Plasmid Stabilization Protein and a Nanobody Binder: A Worked Example in Interface Design

The target is a plasmid stabilization protein from Flavobacteriales.

Target sequence: MQVLISAEAQSEFRHAVKFYEKRQKGLGKKFSNAVKSKSNFLQSNPEAAEIKYLQIRVTTVKGFPFTIHYTHSDKKILVVAIFHNSRHPDQLIR

Starting nanobody, numbered sequentially from its first residue: QVQLQESGGGLVQAGGSLRLSCAASGRTSGVFPIAWFRQTPGKEREFVAAIFLSEGIPLYADSVKGRLTISRGNAKNTVSLQMNVLKPDDTAVYYCAAGARRGGRIYVYWGQGTQVTVSS

Predicted starting complex, target first:
Amino acid sequence: MQVLISAEAQSEFRHAVKFYEKRQKGLGKKFSNAVKSKSNFLQSNPEAAEIKYLQIRVTTVKGFPFTIHYTHSDKKILVVAIFHNSRHPDQLIR
Amino acid sequence: QVQLQESGGGLVQAGGSLRLSCAASGRTSGVFPIAWFRQTPGKEREFVAAIFLSEGIPLYADSVKGRLTISRGNAKNTVSLQMNVLKPDDTAVYYCAAGARRGGRIYVYWGQGTQVTVSS
């Protein structure tokens, strides 16, 4: 299963890692590991999260107020956002 | 805010073709994806196709695979939907939609729709 990450999602990821590392040494790495752990899970379970909008699935990053937004097609996962949110995913979409 | 404008709808005989276009304007930074849905009276909107603009990756509903092709248009944040071998069952209002992130939320924007009518 190939995982592709959009340029925007990569930028969001880098900013979050930097933000958390500034708050506490090592916290950026913990965030990075949480995202990596979810990404690995999705490679084996690409349809575990339900579709929330425009054929995009949304899942949480454990321990952080972030969601991973992705779509699944054939042998690919495309991560389109790593998005900071202050609310439950069900309240995220307007 | 994002504004979406559809064009290209109309009346066509069965077996014919139409090309729909959707242009996104306004605060279009981070739009992802641009998608097409369709709706017949009394039914909910049905997904047709989407394209992730930066990656050029298309996604299709099973019911339209092989007959419809979504592609990036010439202008930024523009897509087209080439519709071939049209059937009366393809008669519907076709809506363009786009997702955008703002203020900790994802907003879904919709165009006003364009009518496609396929006569026998």
């Amino acid at each position: 299963m190939q995982v592709l990450i959009s340029a925007e999602a990569q930028s969001e990821f880098r900013h979050a890692v930097k933000f958390y590392e500034k708050r506490q040494k090592g916290l950026g790495k913990k965030f990075s590991n949480a995202v990596k752990s979810k990404s690995n899970f999705l490679q084996s379970n690409p349809e575990a999260a339900e579709i929330k909008y425009l054929q995009i699935r949304v899942t949480t990053v454990k321990g952080f107020p972030f969601t991973i937004h992705y779509t699944h097609s054939d042998k690919k996962i495309l991560v389109v956002a790593i998005f900071h949110n202050s609310r439950h995913p069900d309240q995220l979409i307007r | 805010q994002v504004q979406l404008q559809e064009s290209g709808g109309g009346l066509v005989q069965a077996g014919g073709s139409l090309r729909l276009s959707c242009a996104a304007s306004g605060r279009t930074s981070g739009v992802f994806p641009i998608a097409w849905f369709r709706q017949t009276p009394g039914k909910e909107r049905e997904f047709v196709a989407a394209i992730f603009l930066s990656e050029g990756i298309p996604l299709y509903a099973d019911s339209v695979k092989g007959r419809l092709t979504i592609s990036r248009g010439n202008a930024k944040n523009t897509v087209s939907l080439q519709m071939n071998v049209l059937k009366p069952d393809d008669t519907a209002v076709y809506y363009c939609a786009a997702g955008a992130r703002r203020g900790g939320r994802i907003y879904v924007y919709w165009g006003q729709g364009t009518q496609v009518t396929v006569s026998s």

The structures and the binding effects described here are all computed estimates, and only experiments could confirm them.

The starting design serves as the first template, meaning the best design so far. The first variant carries four replacements: Gly30→Ala in CDR1, Phe52→Arg and Ile57→Tyr in CDR2, and Arg101→Lys in CDR3. It is less likely to bind, by the model, and the template stays. In the template, Arg101 forms salt bridges with target Glu8 and Glu12 and a side-chain hydrogen bond to the backbone of Val80. Lys101 keeps only a contact with Phe83. Arg52 gains a salt bridge with Glu8 and a hydrogen bond to the Val80 backbone, but gives up Phe52's contacts with Ile56, Thr71 and Leu78. Tyr57 still rests on Leu78, and residue 30 touches nothing steadily in either design. The lost contacts of Arg101 and Phe52 may outweigh the new ones, though the four replacements cannot be separated.

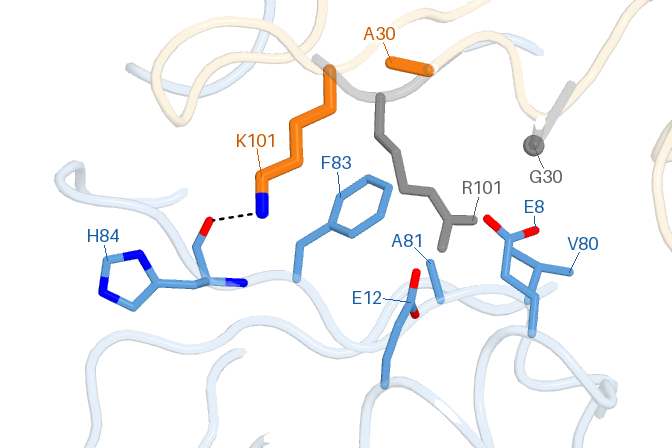
The replacements Arg101→Lys and Gly30→Ala near target Glu8, Glu12, Val80 and Phe83, with the old side chains in gray, the new ones in orange and the target's residues in blue. Dashes in these pictures mark polar contacts in a single prediction; the description keeps to bonds found in a majority of the models.

The second variant makes one replacement in CDR2, Ser54→Lys. Its predicted affinity is about the same as the template's, so it is not carried forward. Ser54 has no steady contact with the target, whereas Lys54 forms a salt bridge with Glu8. The charges are well matched, but Arg101 already pairs with Glu8, which may be why a second positive partner adds little here.

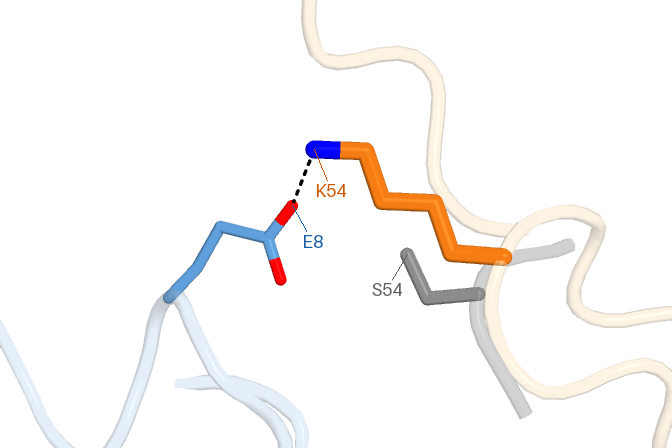
The replacement Ser54→Lys beside target Glu8.

The third variant changes the middle of CDR3 with Ile106→Glu. It is disfavored by the calculation, and the template is kept. Ile106 sits against Tyr53, His69, Phe83 and Ile93 of the target, and its backbone hydrogen-bonds with the backbones of Leu92 and Arg94. Glu106 retains only a slight contact with Leu54, and the whole binder shifts in its predicted pose. A likely reason is that a negatively charged side chain is poorly suited to a largely nonpolar, aromatic pocket.

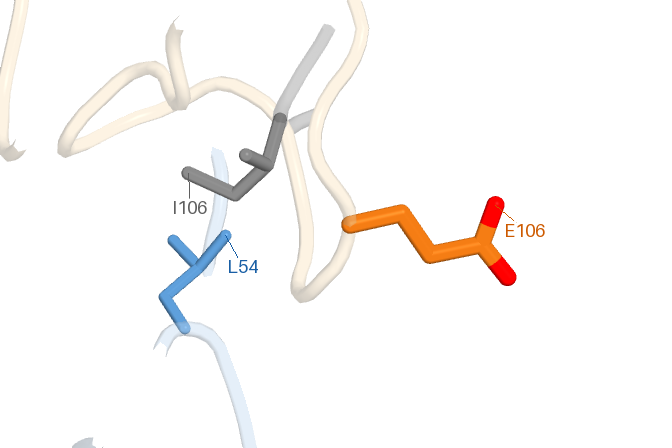
The replacement Ile106→Glu near target Leu54, with the old binder laid onto the new pose.

The fourth variant has a single replacement further along CDR3, Val108→Gly. Predicted affinity falls sharply, and the template stands. Val108 rests on Tyr53 and Leu54, and its backbone pairs with that of Arg94, the target's last residue. Gly108 loses all of this and grazes only Leu92, while neighboring Arg105 also loses its contact with Arg94. Glycine has no side chain to fill the space, which probably accounts for part of the loss.

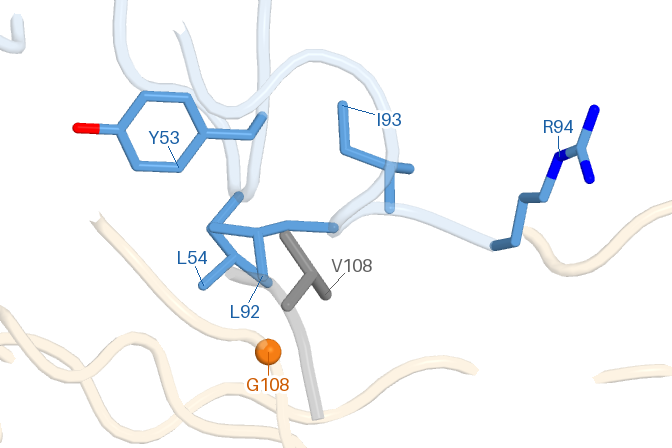
The replacement Val108→Gly near target Tyr53, Leu54, Leu92 and Arg94.

The fifth variant combines Gly30→Asn in CDR1 with Gly104→Leu, Arg105→Trp and Tyr107→Trp in CDR3. It is far less likely to bind, by the model, and is set aside. In the template, Gly104 lies lightly against the strand around Phe83 and His84, while Arg105 and Tyr107 both touch Arg94. For the variant, the model gives no placement reliable enough to read contacts from, so the cause of the drop cannot be traced to any one replacement.

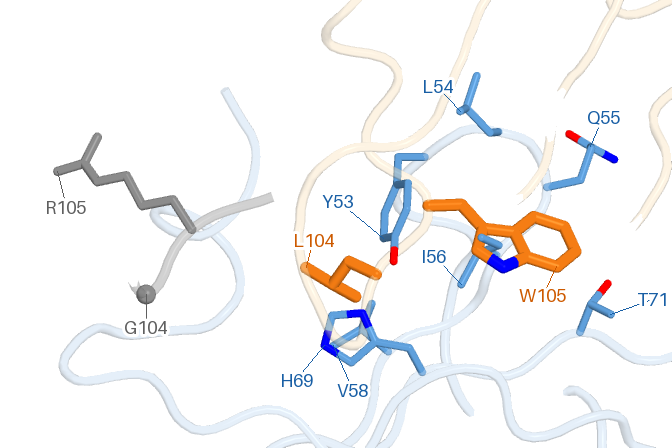
The replacements Arg105→Trp and Gly104→Leu, with the variant laid onto the earlier design's pose, near target Tyr53, Leu54, Ile56 and His69.

The sixth variant replaces four neighbors in CDR3: Gly104→Trp, Arg105→Glu, Ile106→Trp and Tyr107→Trp. Predicted affinity barely moves, and the template is retained. The contacts, however, are rearranged. Trp104 reaches His15, Ala16, Phe66, Phe83 and His84, and Trp106 holds Tyr53, His69 and Phe83 while adding His88 and Pro89. Glu105 moves to Ser86, and Trp107 exchanges Arg94 for Pro89 and Leu92. The backbone hydrogen bonds of residue 106 disappear, though Trp104 gains one with His84. The new aromatic contacts may simply offset what is lost.

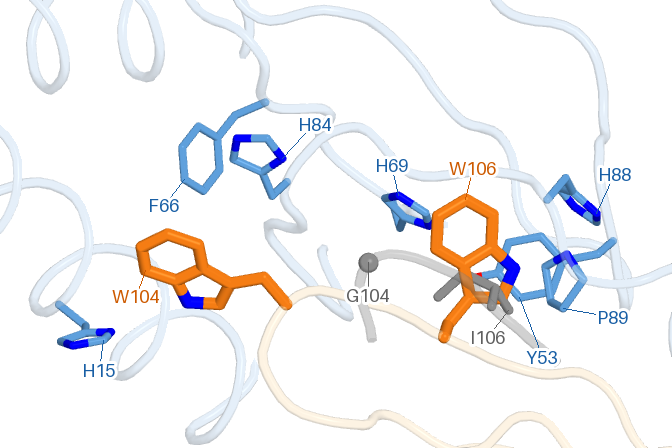
The replacements Ile106→Trp and Gly104→Trp near target His15, Tyr53, Phe66, His84 and Pro89.

The seventh variant makes one replacement in CDR1, Pro33→Val. It is favored by the calculation and becomes the new template. Pro33 rests on Leu54 and Ile56 in a target loop, and Val33 touches the same two residues more lightly. Both side chains are nonpolar, so the character of the contact is preserved, but the contacts do not explain the gain.

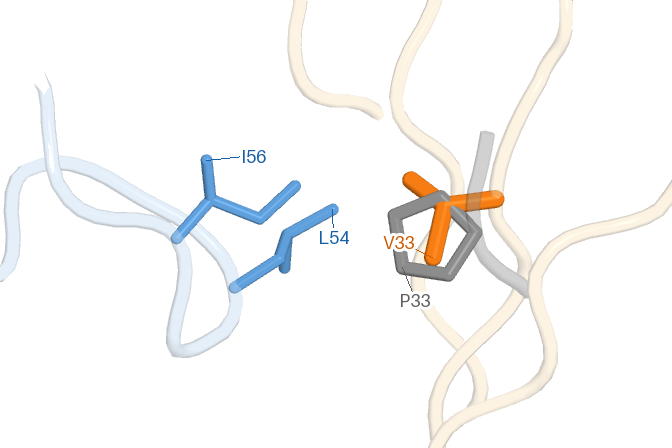
The replacement Pro33→Val near target Leu54 and Ile56.

The eighth variant returns to position 108 with Val108→Phe. Predicted affinity drops by a wide margin, and the Val33 template remains. Phe108 still meets Tyr53 and Leu54 and adds Leu92, but the backbone hydrogen bond with Arg94 is gone. Elsewhere, Phe32 leaves Tyr53, and the hydrogen bonds from Ser54 to Glu8 and from Glu55 to the backbone of Ala7 are lost. The larger ring may be too bulky for this spot, since extra contact does not rescue the variant.

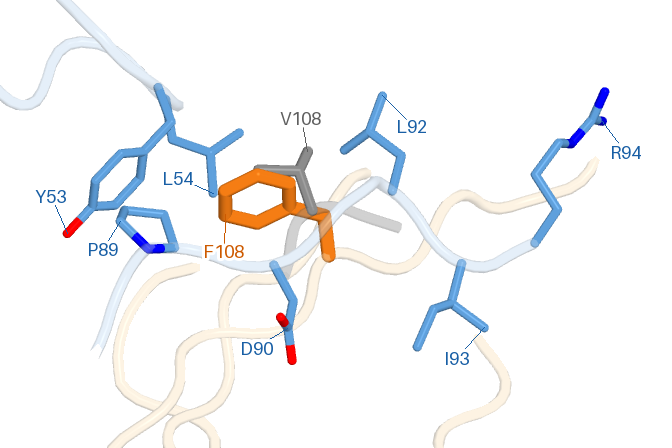
The replacement Val108→Phe near target Tyr53, Leu54, Leu92 and Arg94.

The ninth variant brings together Ile57→Trp and Leu59→Arg in CDR2 with Gly99→Leu and Tyr107→Asp in CDR3. It is strongly disfavored by the calculation, and the template does not change. Trp57 spreads from Leu78 onto Thr71, Ser73, Lys76 and Ile77. Arg59 trades its contacts with Gln55 and Ser73 for hydrogen bonds to Thr71 and the His72 backbone, and Leu99 settles on Tyr53 and Leu54. Asp107, by contrast, loses Tyr107's contact with Arg94, and Phe32 leaves Tyr53 and Ile56. With so many contacts gained, the contacts alone do not explain so large a fall.

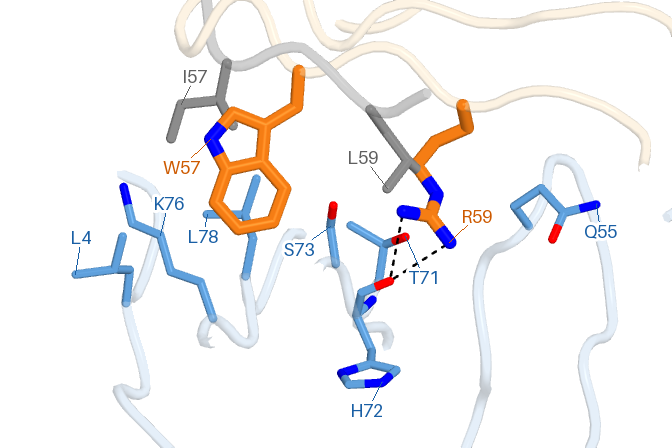
The replacements Ile57→Trp and Leu59→Arg near target Gln55, Thr71, His72, Lys76 and Leu78.

The tenth variant makes a small change in CDR3, Ile106→Val. By the model it is about as likely to bind as the template, which stays in place. Val106 keeps Tyr53 and Phe83 but loses His69, Ile93 and the backbone hydrogen bonds with Leu92 and Arg94. Valine is smaller yet still nonpolar, and that retained character may be enough to hold the position.

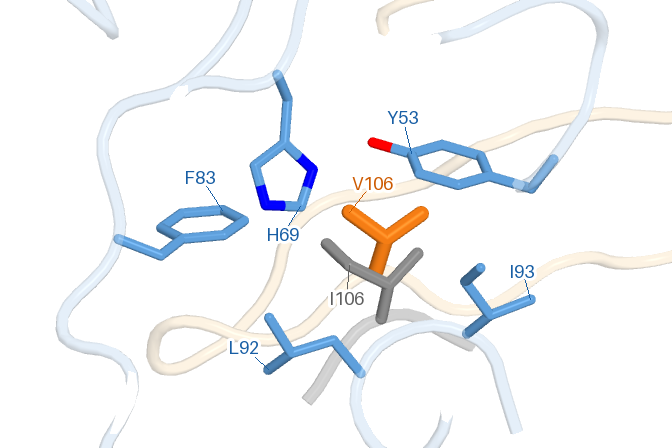
The replacement Ile106→Val near target Tyr53, His69, Phe83, Leu92 and Ile93.

The eleventh variant replaces the neighboring residue, Arg105→Asn. Predicted affinity holds steady, and the template is unchanged. Arg105 lies close to two target residues of like charge, Arg87 and Arg94. Asn105 removes that repulsion and hydrogen-bonds to Arg94, but it no longer touches Arg87. The relief and the lost contact may roughly cancel.

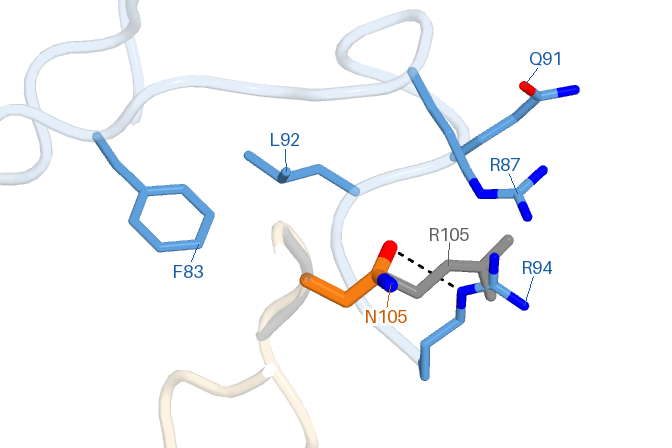
The replacement Arg105→Asn near target Arg87, Leu92 and Arg94.

The twelfth variant changes CDR2 with Phe52→His. It is more likely to bind, by the model, and replaces the template. Phe52 rests on Ile56, Thr71, Leu78 and Val80, and His52 keeps all of these except Thr71. Histidine is aromatic but more polar, which may suit a site where Thr71 lies beside nonpolar residues. The contact list itself shows no clear source for the gain.

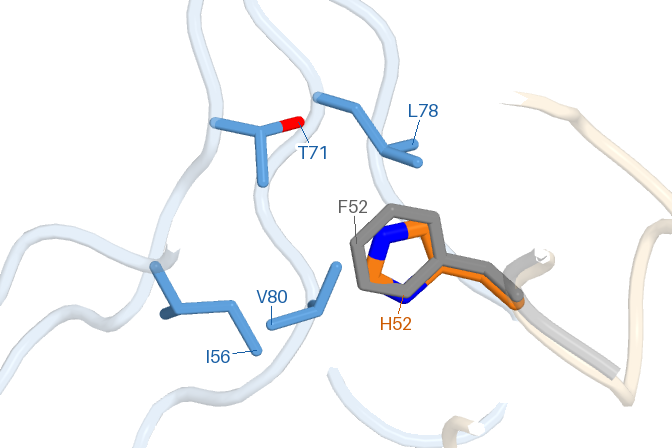
The replacement Phe52→His near target Ile56, Thr71, Leu78 and Val80.

The thirteenth variant joins Ser54→Lys and Pro58→Thr in CDR2 with Gly104→Asn and Ile106→Val in CDR3. Predicted affinity rises, and all four replacements enter the template. Lys54 turns a hydrogen bond with Glu8 into a salt bridge, the backbone of Thr58 hydrogen-bonds to Ser73, and Asn104 sits more firmly on Phe83. Val106 again keeps Tyr53 and Phe83 while giving up its backbone hydrogen bonds. Ser54→Lys and Ile106→Val each made little difference alone in earlier templates, so the gain may depend on the combination or on Pro58→Thr, which is never tested by itself.

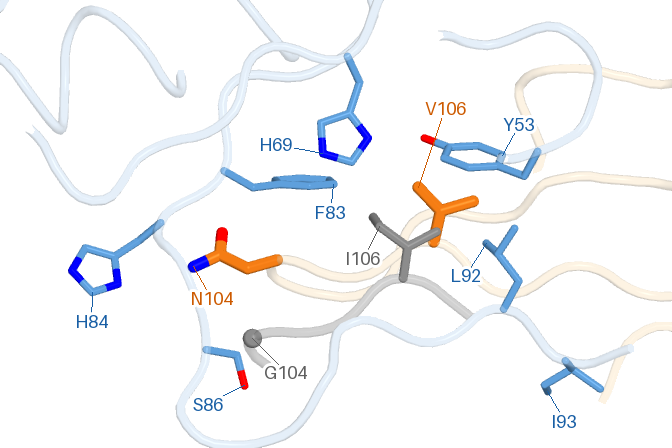
The replacements Ile106→Val and Gly104→Asn near target Tyr53, His69, Phe83, Leu92 and Ile93.

The fourteenth variant tries Asn104→Phe in CDR3. The calculation scarcely separates it from the template, which is kept. Asn104 and Phe104 both rest on Phe83 and on nothing else steadily, so the added aromatic ring appears to bring no further contact.

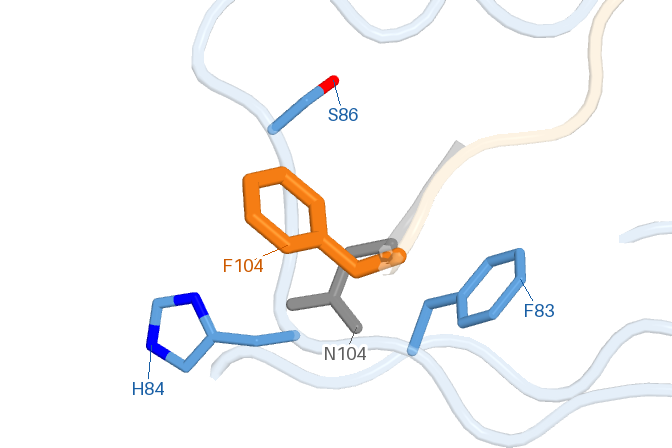
The replacement Asn104→Phe near target Phe83, His84 and Ser86.

The fifteenth variant carries Tyr109→Met, near the end of CDR3. Predicted affinity is essentially level, and the template persists. Neither side chain has a steady contact with the target, which fits the lack of effect.

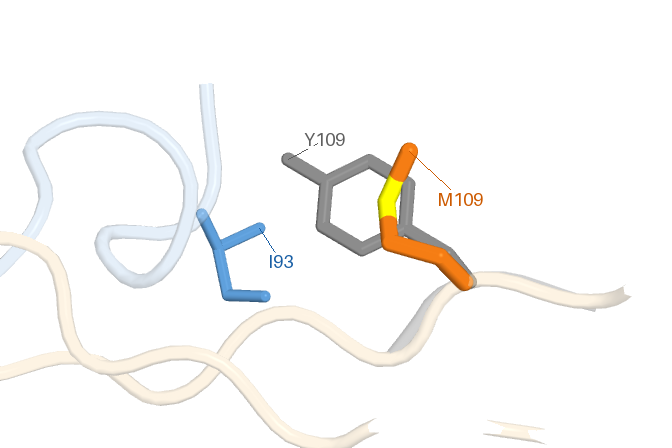
The replacement Tyr109→Met near target Ile93.

The sixteenth variant restores the original residue at position 104, Asn104→Gly. It is neither favored nor disfavored to any real extent, and the template is not replaced. Gly104 only grazes Phe83, where Asn104 makes a steadier contact. That contact therefore seems to contribute little, and Gly104→Asn is unlikely to be the main source of the earlier combined gain.

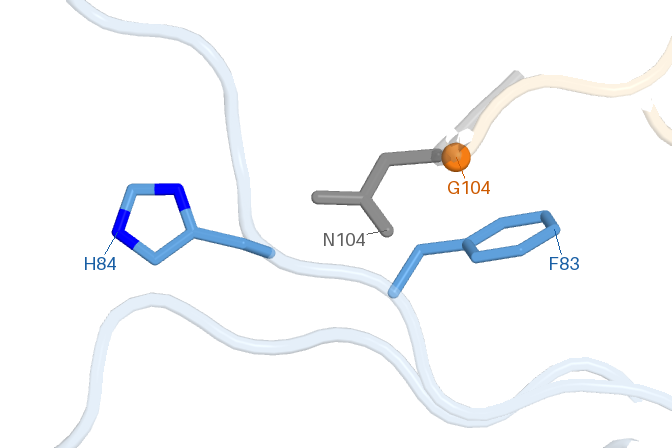
The replacement Asn104→Gly near target Phe83 and His84.

The best design overall is therefore the thirteenth variant, which carries Pro33→Val, Phe52→His, Ser54→Lys, Pro58→Thr, Gly104→Asn and Ile106→Val. By the model, it is far more likely to bind than the starting design.

Final sequence: QVQLQESGGGLVQAGGSLRLSCAASGRTSGVFVIAWFRQTPGKEREFVAAIHLKEGITLYADSVKGRLTISRGNAKNTVSLQMNVLKPDDTAVYYCAAGARRGNRVYVYWGQGTQVTVSS

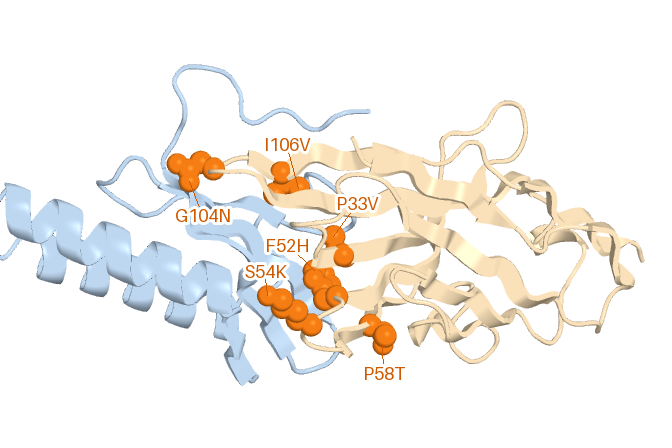
The whole final complex, with the target in pale blue, the binder in pale orange and the side chains that differ from the start as orange spheres.

Taken together, the predictions favor a binder that matches a mostly nonpolar surface and places positive charge beside the target's acidic helix. Position 108 is the most sensitive of those tested singly: valine suits Tyr53 and Leu54, while glycine and phenylalanine both cost a great deal. Position 106 needs a nonpolar side chain against Tyr53 and Phe83. Isoleucine and valine serve about equally, tryptophan is tolerated within one combination, and glutamate should be avoided. In CDR1, valine at 33 is preferred to proline near Leu54 and Ile56. In CDR2, histidine at 52 is preferred to phenylalanine, while arginine there appears only in a losing combination.

Facing Glu8 and Glu12, arginine at 101 is worth keeping, although its replacement by lysine was tested only alongside other changes. Lysine at 54 adds a salt bridge with Glu8, but its benefit is not established on its own. Positions 104 and 109 tolerate the single replacements tried, as does 105 with asparagine, so they offer little predicted gain. Larger aromatic residues at 57 and an aspartate at 107 appear only in losing combinations, which is a reason for caution rather than a firm rule. The broader lesson is that more contacts do not guarantee a better prediction: the type of side chain and its fit matter as well.